# Designing a nanobody against a MerR family regulator

The target is a MerR family transcriptional regulator from Aneurinibacillus aneurinilyticus, possibly just one domain of it. The binder is a 116-residue nanobody (VHH).

Target sequence: MHTYTAKQITDILQSEGQNINLRTVRYCTQIGILPPLELVGNKRVYTDHHLYYIRAVLTLAKTGESLASIQEKLQSLSLEAIKKISEQMPLYHSERVLENQTHKISED

Starting nanobody: QVQLQESGGGLVQPGGSLRLSCAASGDILRKSIQGWYRQSPGKQRELVATISGSGNTNHVYSVKGRFTISRENAKNAWYLQMNSLKPEDTGVYYCHARATLSRESWGQGTQVTVSS

Backbone model:
Amino acid sequence: MHTYTAKQITDILQSEGQNINLRTVRYCTQIGILPPLELVGNKRVYTDHHLYYIRAVLTLAKTGESLASIQEKLQSLSLEAIKKISEQMPLYHSERVLENQTHKISED
Amino acid sequence: QVQLQESGGGLVQPGGSLRLSCAASGDILRKSIQGWYRQSPGKQRELVATISGSGNTNHVYSVKGRFTISRENAKNAWYLQMNSLKPEDTGVYYCHARATLSRESWGQGTQVTVSS
């Protein structure tokens, strides 16, 4: 299991084409939508589980669901269910860039 | 657009108490996460406390045990009870509601001054 800082989480999600910033990652942590940070040595860190949770939040947000509704839904789900939702996170830059833009597709 | 209105700020001596109130113009309590932020002179606005749609609360460590966020669904309002106030708590306090990752509302701010 990998560990991350909030900045590393943000960088990963941005590299995957998500429009998210460091303040939003920290906000999700502060409101408790993510599980508690893990203590490794003297530092509180994010894990792969936190990345699954944030990806699940981003996926559910695409459906227009409120943050309050997403939080309640995630609280009732198993980690396996959250991981399954996280795997549905769209390749935002690939799909959104195709709308009346050039035909440069990063996956094709 | 939902409007948020703070009240309850003022001048208070160290050790005193204040209760901030936020009233919303629309029905947003079940559709958002409510919170309080503050901005001290020369600093950036910072989160103080949040309350989720289900009523779970979170407080930043600097106010834990002294401040309590609460909500009154029937009045479409939420509150910040501030006890054992310190000069360091001085600042403009803003109520906040965040409906989605991109949609949020802010109050105009209310001044809290803690000084002898």

The site is mostly helical, running across target R23, T24, Y27, Q30 and I31, then V57, L58 and A61, then L67, A68, Q71, E72 and Q75. Target G64, E65 and S66 form a loop. Residues are numbered sequentially along each chain, not by an antibody scheme.

All structures and binding effects described here come from prediction rather than measurement. Each variant is built on the running best and compared with it.

## S32R/I33F/S54G

S32R/I33F/S54G is expected to weaken binding greatly. In CDR1, binder I33 packs against target I31, L67 and A68, and S32 grazes A68. In CDR2, the backbone of S54 hydrogen-bonds to target E72. The variant has no reliable docked structure. Crowding by phenylalanine or arginine is plausible, as is a CDR2 loosened by glycine.

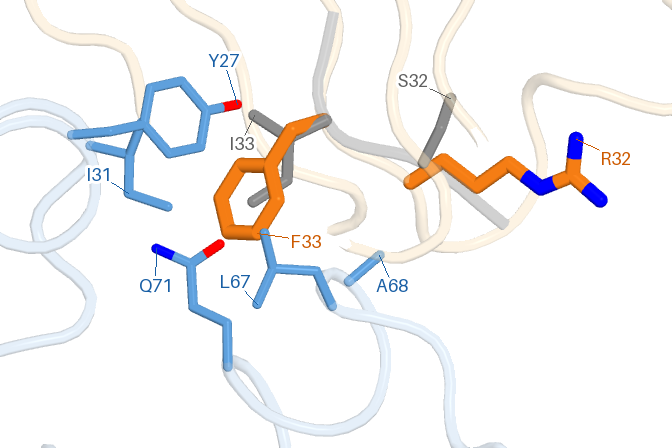
I33F and S32R, overlaid on the earlier pose near target I31, L67 and A68, with old side chains gray, new ones orange and target residues blue. Dashes in these pictures mark polar contacts in a single prediction; the discussion ignores those that don't recur across predictions.

## R98F

For R98F, the prediction is a large setback. Binder R98, in CDR3, hydrogen-bonds to target T24 and lies against Y27 and L67. With phenylalanine, the nanobody can no longer be placed confidently. A rigid, nonpolar ring may fit poorly where a flexible chain with a polar tip sits.

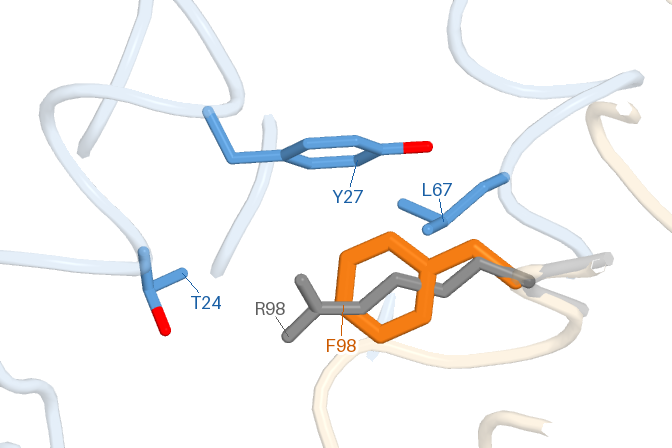
R98F with target T24, Y27 and L67.

## G53Y/T100I

The computed effect of G53Y/T100I on binding, judged against the running best, is a large reduction. Binder G53 in CDR2 brushes target A68 and E72, while T100 in CDR3 skims E65, S66 and L67. No dependable complex emerges. Light contact need not mean spare room, and either larger side chain could obstruct docking.

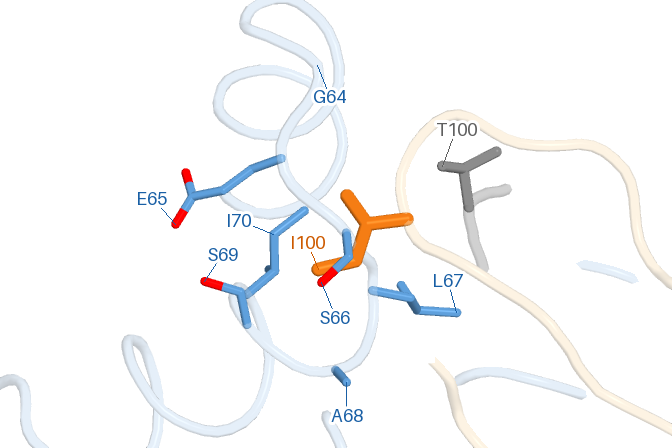
T100I, overlaid on the earlier pose near target E65, S66 and L67.

## R30S/N56S/N58D

Given R30S/N56S/N58D, the nanobody is predicted to bind much worse. Binder R30 and N56 only graze target A68 and Q75, respectively, but N58 hydrogen-bonds to the backbone of target I31. The new arrangement is uncertain. Aspartate lacks asparagine's side-chain donor, and the variant also becomes more negative near target E72; either might contribute.

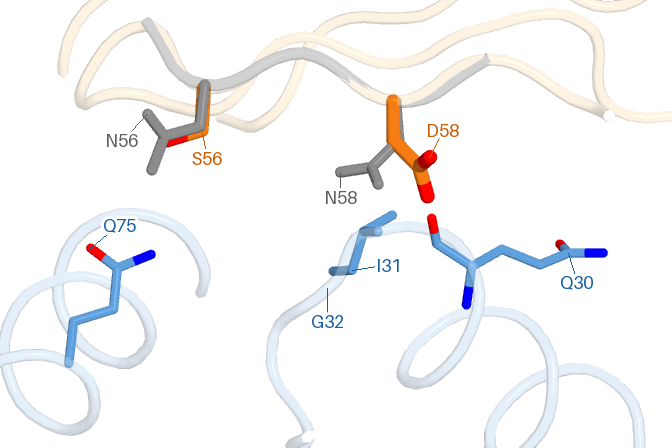
N58D and N56S, overlaid on the earlier pose near target I31 and Q75.

## T50E/S52R/G53K

T50E/S52R/G53K is predicted to weaken binding sharply. In CDR2, T50 rests on target I31, S52 lightly meets Q71, and G53 is close to A68 and E72. Three long, charged side chains replace them, and no credible pose remains. Burying glutamate against isoleucine would be costly, though it is only one suspect.

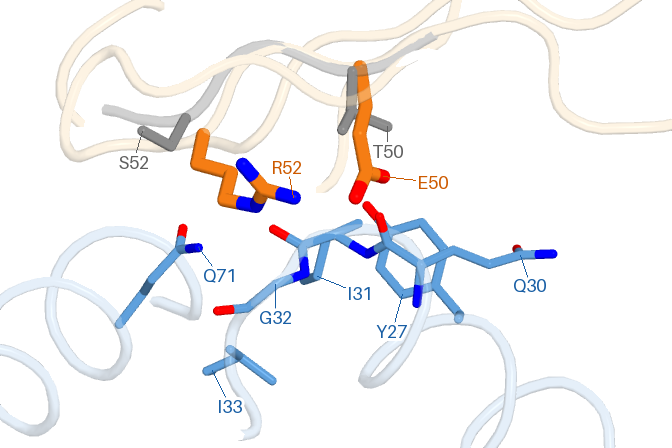
S52R and T50E, overlaid on the earlier pose near target I31 and Q71.

## N58T/R98Q/L101I

For N58T/R98Q/L101I, the modelled result is an improvement. Binder T58 packs against target I31 in place of the backbone hydrogen bond. Q98 gives up the bond to target T24 but keeps Y27 and L67. In CDR3, L101 lies on target V57 and L67, whereas I101 lies on T24 and A61.

Better-fitting packing may outweigh the two lost hydrogen bonds, although no single substitution can take the credit. All three are carried forward.

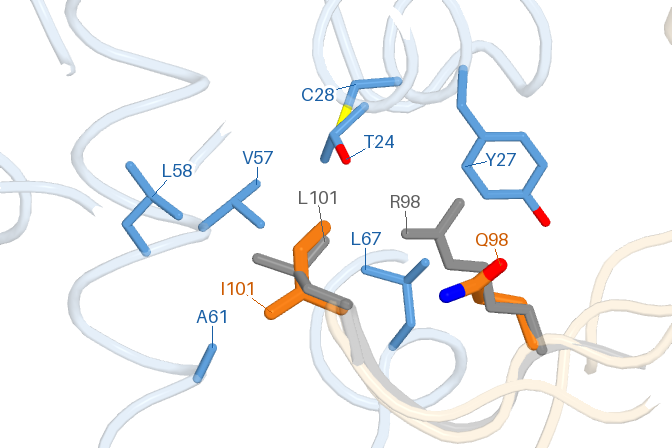
L101I and R98Q with target T24, Y27, V57, A61 and L67.

## S32H/S54T/N56R

The predicted effect of S32H/S54T/N56R is about neutral. Binder H32 grazes target A68 just as serine does. T54 and R56 turn glancing contacts into packing against target E72 and Q75, respectively. More contact does not automatically help, and the running best is unchanged.

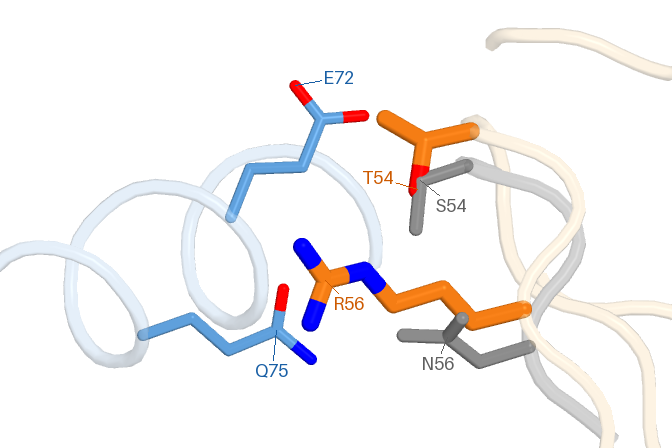
N56R and S54T with target E72 and Q75.

## G53S/T100A/E104S

With G53S/T100A/E104S, the nanobody is expected to bind far less well. In the running best, E104 of CDR3 forms a salt bridge with target R23, G53 brushes A68 and E72, and T100 skims G64 through L67. The variant cannot be docked with confidence. Serine cannot supply the charge pairing, a plausible cause that is not separated from the other two changes.

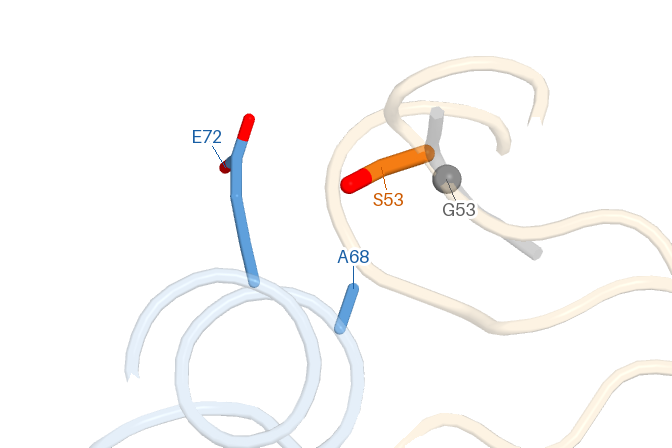
G53S with target A68 and E72.

## T50E/A99Y/I101G

T50E/A99Y/I101G is expected to reduce binding severely. Binder A99 makes a backbone-to-backbone hydrogen bond with target L67, I101 covers T24 and A61, and T50 meets I31. No trustworthy pose results. Tyrosine might push the backbones apart, glycine removes a packing side chain, and glutamate puts charge beside a nonpolar residue.

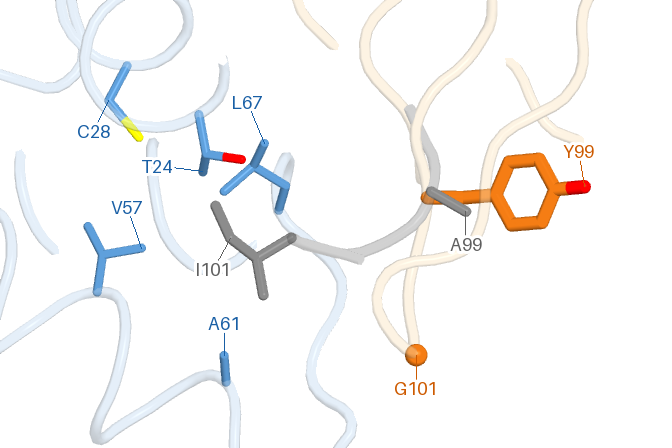
I101G and A99Y, overlaid on the earlier pose near target T24, A61 and L67.

## K31L/H96I/Q98W

For K31L/H96I/Q98W, the forecast is a major setback. Binder H96 and Q98, both in CDR3, lie against target Y27, with Q98 also reaching L67. K31 in CDR1 lightly touches target S66 and A68. The variant's placement is unresolved, suggesting that extra hydrophobicity cannot stand in for a suitable shape.

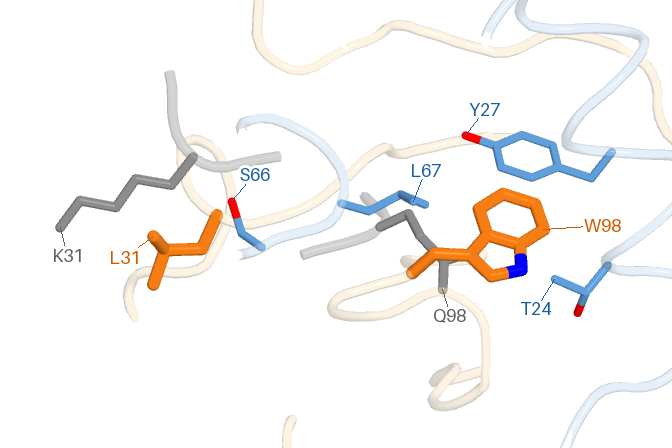
Q98W and K31L with target Y27, S66 and L67.

## T50S

The computed effect of T50S is an improvement. Binder T50 packs on target I31, while serine, one methyl group smaller, only brushes it. The contacts alone do not explain the gain; perhaps the smaller residue lets the surrounding interface settle. T50S joins the running best.

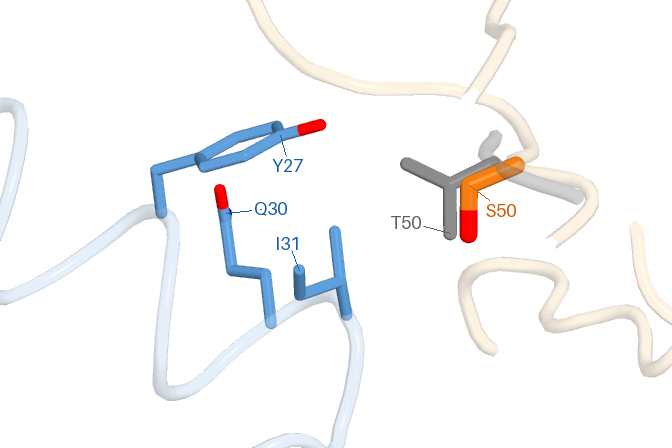
T50S with target Y27, Q30 and I31.

## G53P/N56R

Given G53P/N56R, the nanobody is predicted to bind better. Where glycine and asparagine make only light contact, P53 packs against target A68 and R56 against Q75. Framework Y37 also gains a hydrogen bond to target R23.

Proline restricts the backbone and may hold CDR2 in a useful shape. N56R has already appeared in a neutral variant, which hints that proline matters, but the backgrounds differ and neither is tested alone. Both are carried forward.

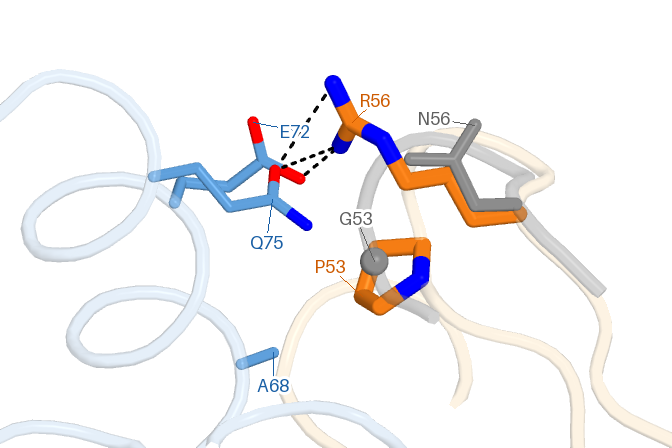
N56R and G53P with target A68, E72 and Q75.

## S52G/S54G/R56L

S52G/S54G/R56L is expected to weaken binding. Binder G52 grazes target Q71 as serine does, but G54 loses the hydrogen bond that S54 now makes to E72. L56 trades packing on target Q75 for faint contacts with I31, G32, Q71 and Q75.

Elsewhere, binder I33 gains packing on target I31 and Q71, and P53 on E72, while the bond from Y37 to target R23 disappears. The added packing apparently fails to repay the losses.

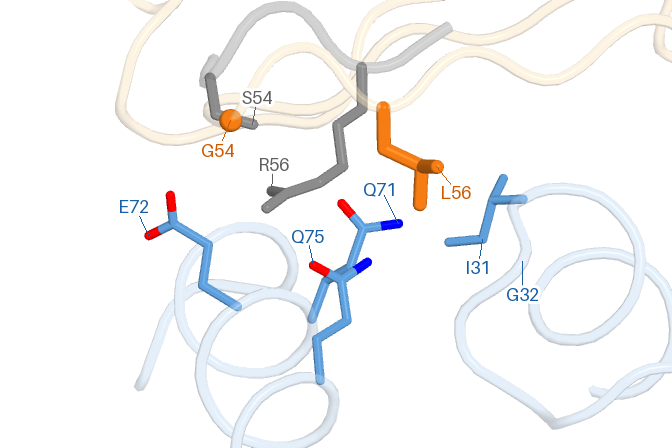
R56L and S54G with target I31, Q71, E72 and Q75.

## S50N/S54N/R56S

For S50N/S54N/R56S, the prediction is a large setback. Binder S50 sits close to target I31, S54 bonds to E72, and R56 lies along Q75. No reliable complex is obtained. Asparagine may crowd position 50, and serine at 56 has little of arginine's reach.

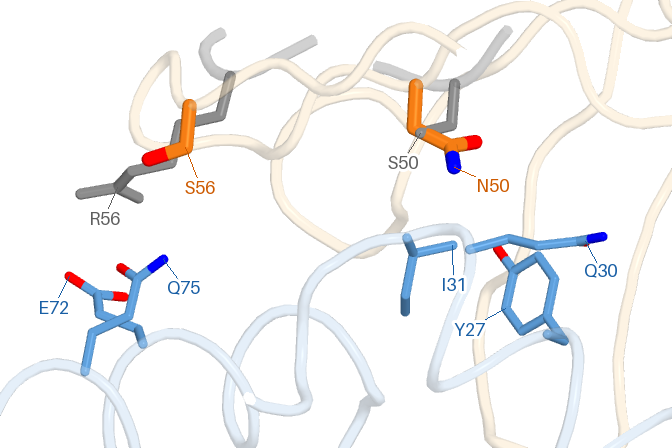
R56S and S50N with target I31 and Q75.

## S50R/P53N/Q98I

The modelled effect of S50R/P53N/Q98I is a steep reduction in binding. The substitutions replace the binder's light contact with target I31, its proline against A68 and its glutamine against Y27. Docking becomes uncertain. Bulk at 50, lost rigidity at 53 and branching at 98 could each be responsible.

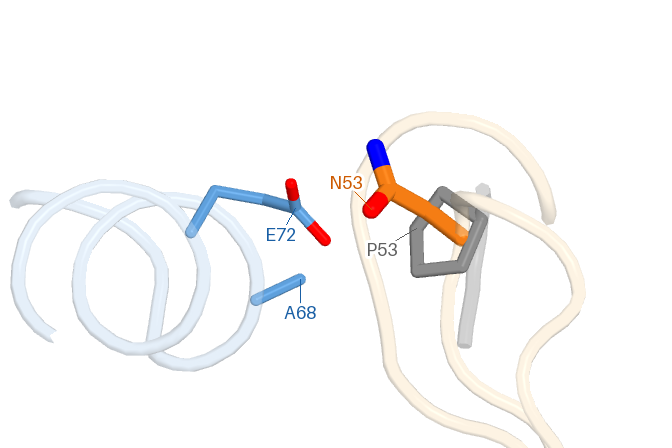
P53N, overlaid on the earlier pose near target A68 and E72.

## S54N

With S54N, the nanobody is expected to bind about as well. The hydrogen bond from position 54 moves from target E72 to Q75. Binder S52 gains a bond to target Q71, and T58 one to the backbone of Q30. This polar edge seems to accept alternative networks, and the result points toward positions 50 and 56 in the S50N/S54N/R56S setback. The running best keeps serine.

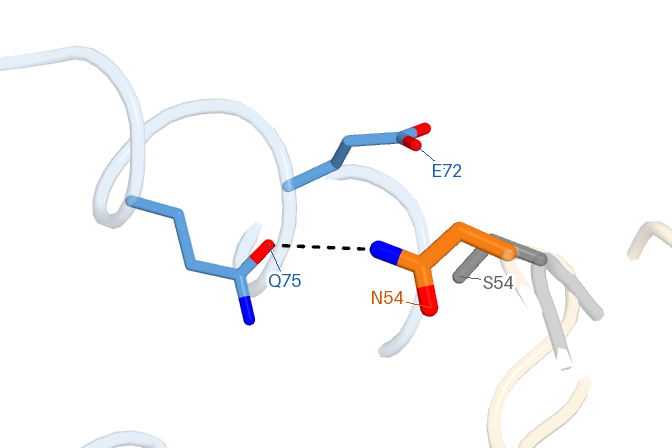
S54N with target E72 and Q75.

## S50I

S50I is predicted to weaken binding greatly. Serine scarcely touches target I31, so isoleucine might seem a natural partner, yet it yields no dependable pose. With serine favored over threonine and isoleucine far behind, limited space is the simplest inference. That also fits the setbacks containing glutamate, asparagine or arginine here.

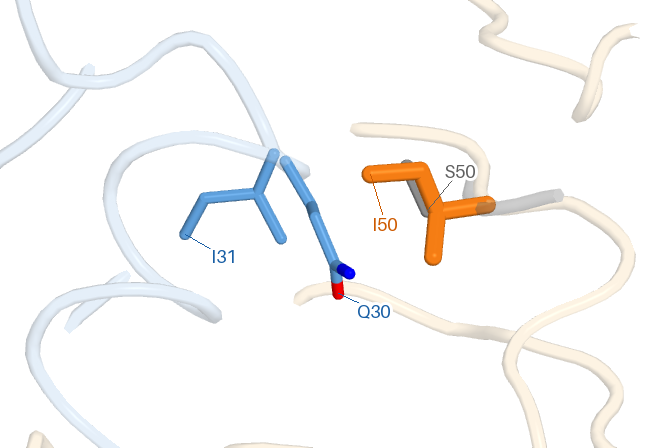
S50I with target Q30 and I31.

## R56N/Q98V/I101N

For R56N/Q98V/I101N, the computed outcome is a major setback. Binder R56 packs on target Q75, Q98 on Y27, and I101 on T24 and A61. The variant has no well-defined placement. Asparagine at 56 is tolerated in earlier designs, so suspicion falls more on the short, branched valine and the polar replacement for isoleucine.

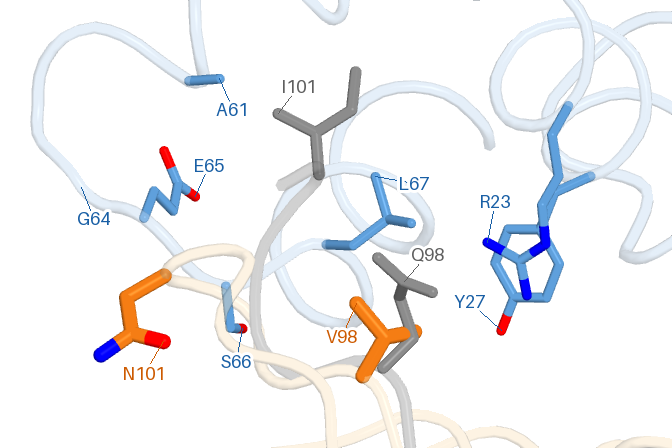
I101N and Q98V, overlaid on the earlier pose near target Y27, A61 and L67.

## H96Y

The predicted effect of H96Y is a large reduction in binding. Histidine lies against target Y27, and with tyrosine no convincing complex is found. Both are aromatic, so the larger ring and its hydroxyl may simply not fit.

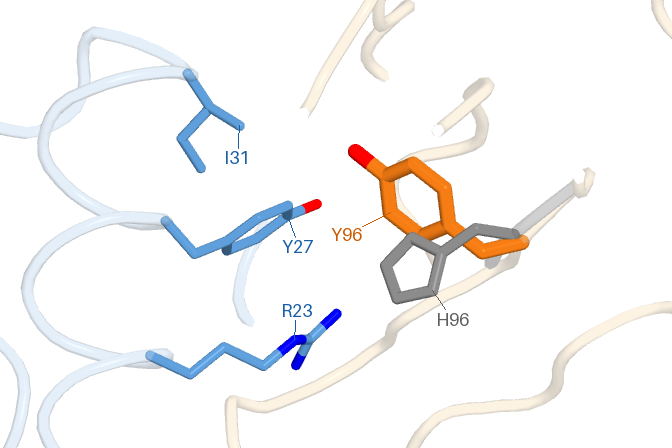
H96Y, overlaid on the earlier pose near target R23, Y27 and I31.

## The resulting design

The overall best carries T50S/G53P/N56R/N58T/R98Q/L101I. It is predicted to bind far better than the starting nanobody, with a confidently modelled interface.

Final sequence: QVQLQESGGGLVQPGGSLRLSCAASGDILRKSIQGWYRQSPGKQRELVASISPSGRTTHVYSVKGRFTISRENAKNAWYLQMNSLKPEDTGVYYCHAQATISRESWGQGTQVTVSS

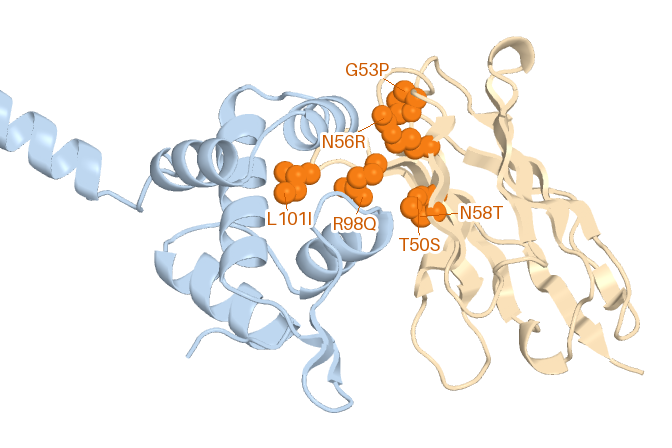
The final complex, with the target pale blue, the binder pale orange and side chains that differ from the start as orange spheres.

## What this target wants from a binder

The predictions favor a closely fitted CDR3. Target Y27 is met by a compact ring, H96, and a flexible polar chain, Q98. Binder A99 pairs its backbone with target L67, and aliphatic I101 covers T24 and A61. Target R23 is engaged by acidic E104, a hydrogen bond from Y37 and packing from framework W106. Binder I33 adds nonpolar contact with target L67 and A68, and framework L47 rests on Q30.

In CDR2, the predictions favor a small serine at 50 and threonine at 58 beside target I31, proline at 53 against A68, and a long arginine at 56 along Q75. Position 54 accepts serine or asparagine, bonding to target E72 or Q75.

The clearest things to avoid, each shown by a single substitution, are isoleucine at 50, tyrosine at 96 and phenylalanine at 98. Combined variants argue more tentatively against other bulky residues at 50, other hydrophobic residues at 98, removing the packing at 101 and losing the charge at 104. Throughout, the predictions favor fit over added bulk.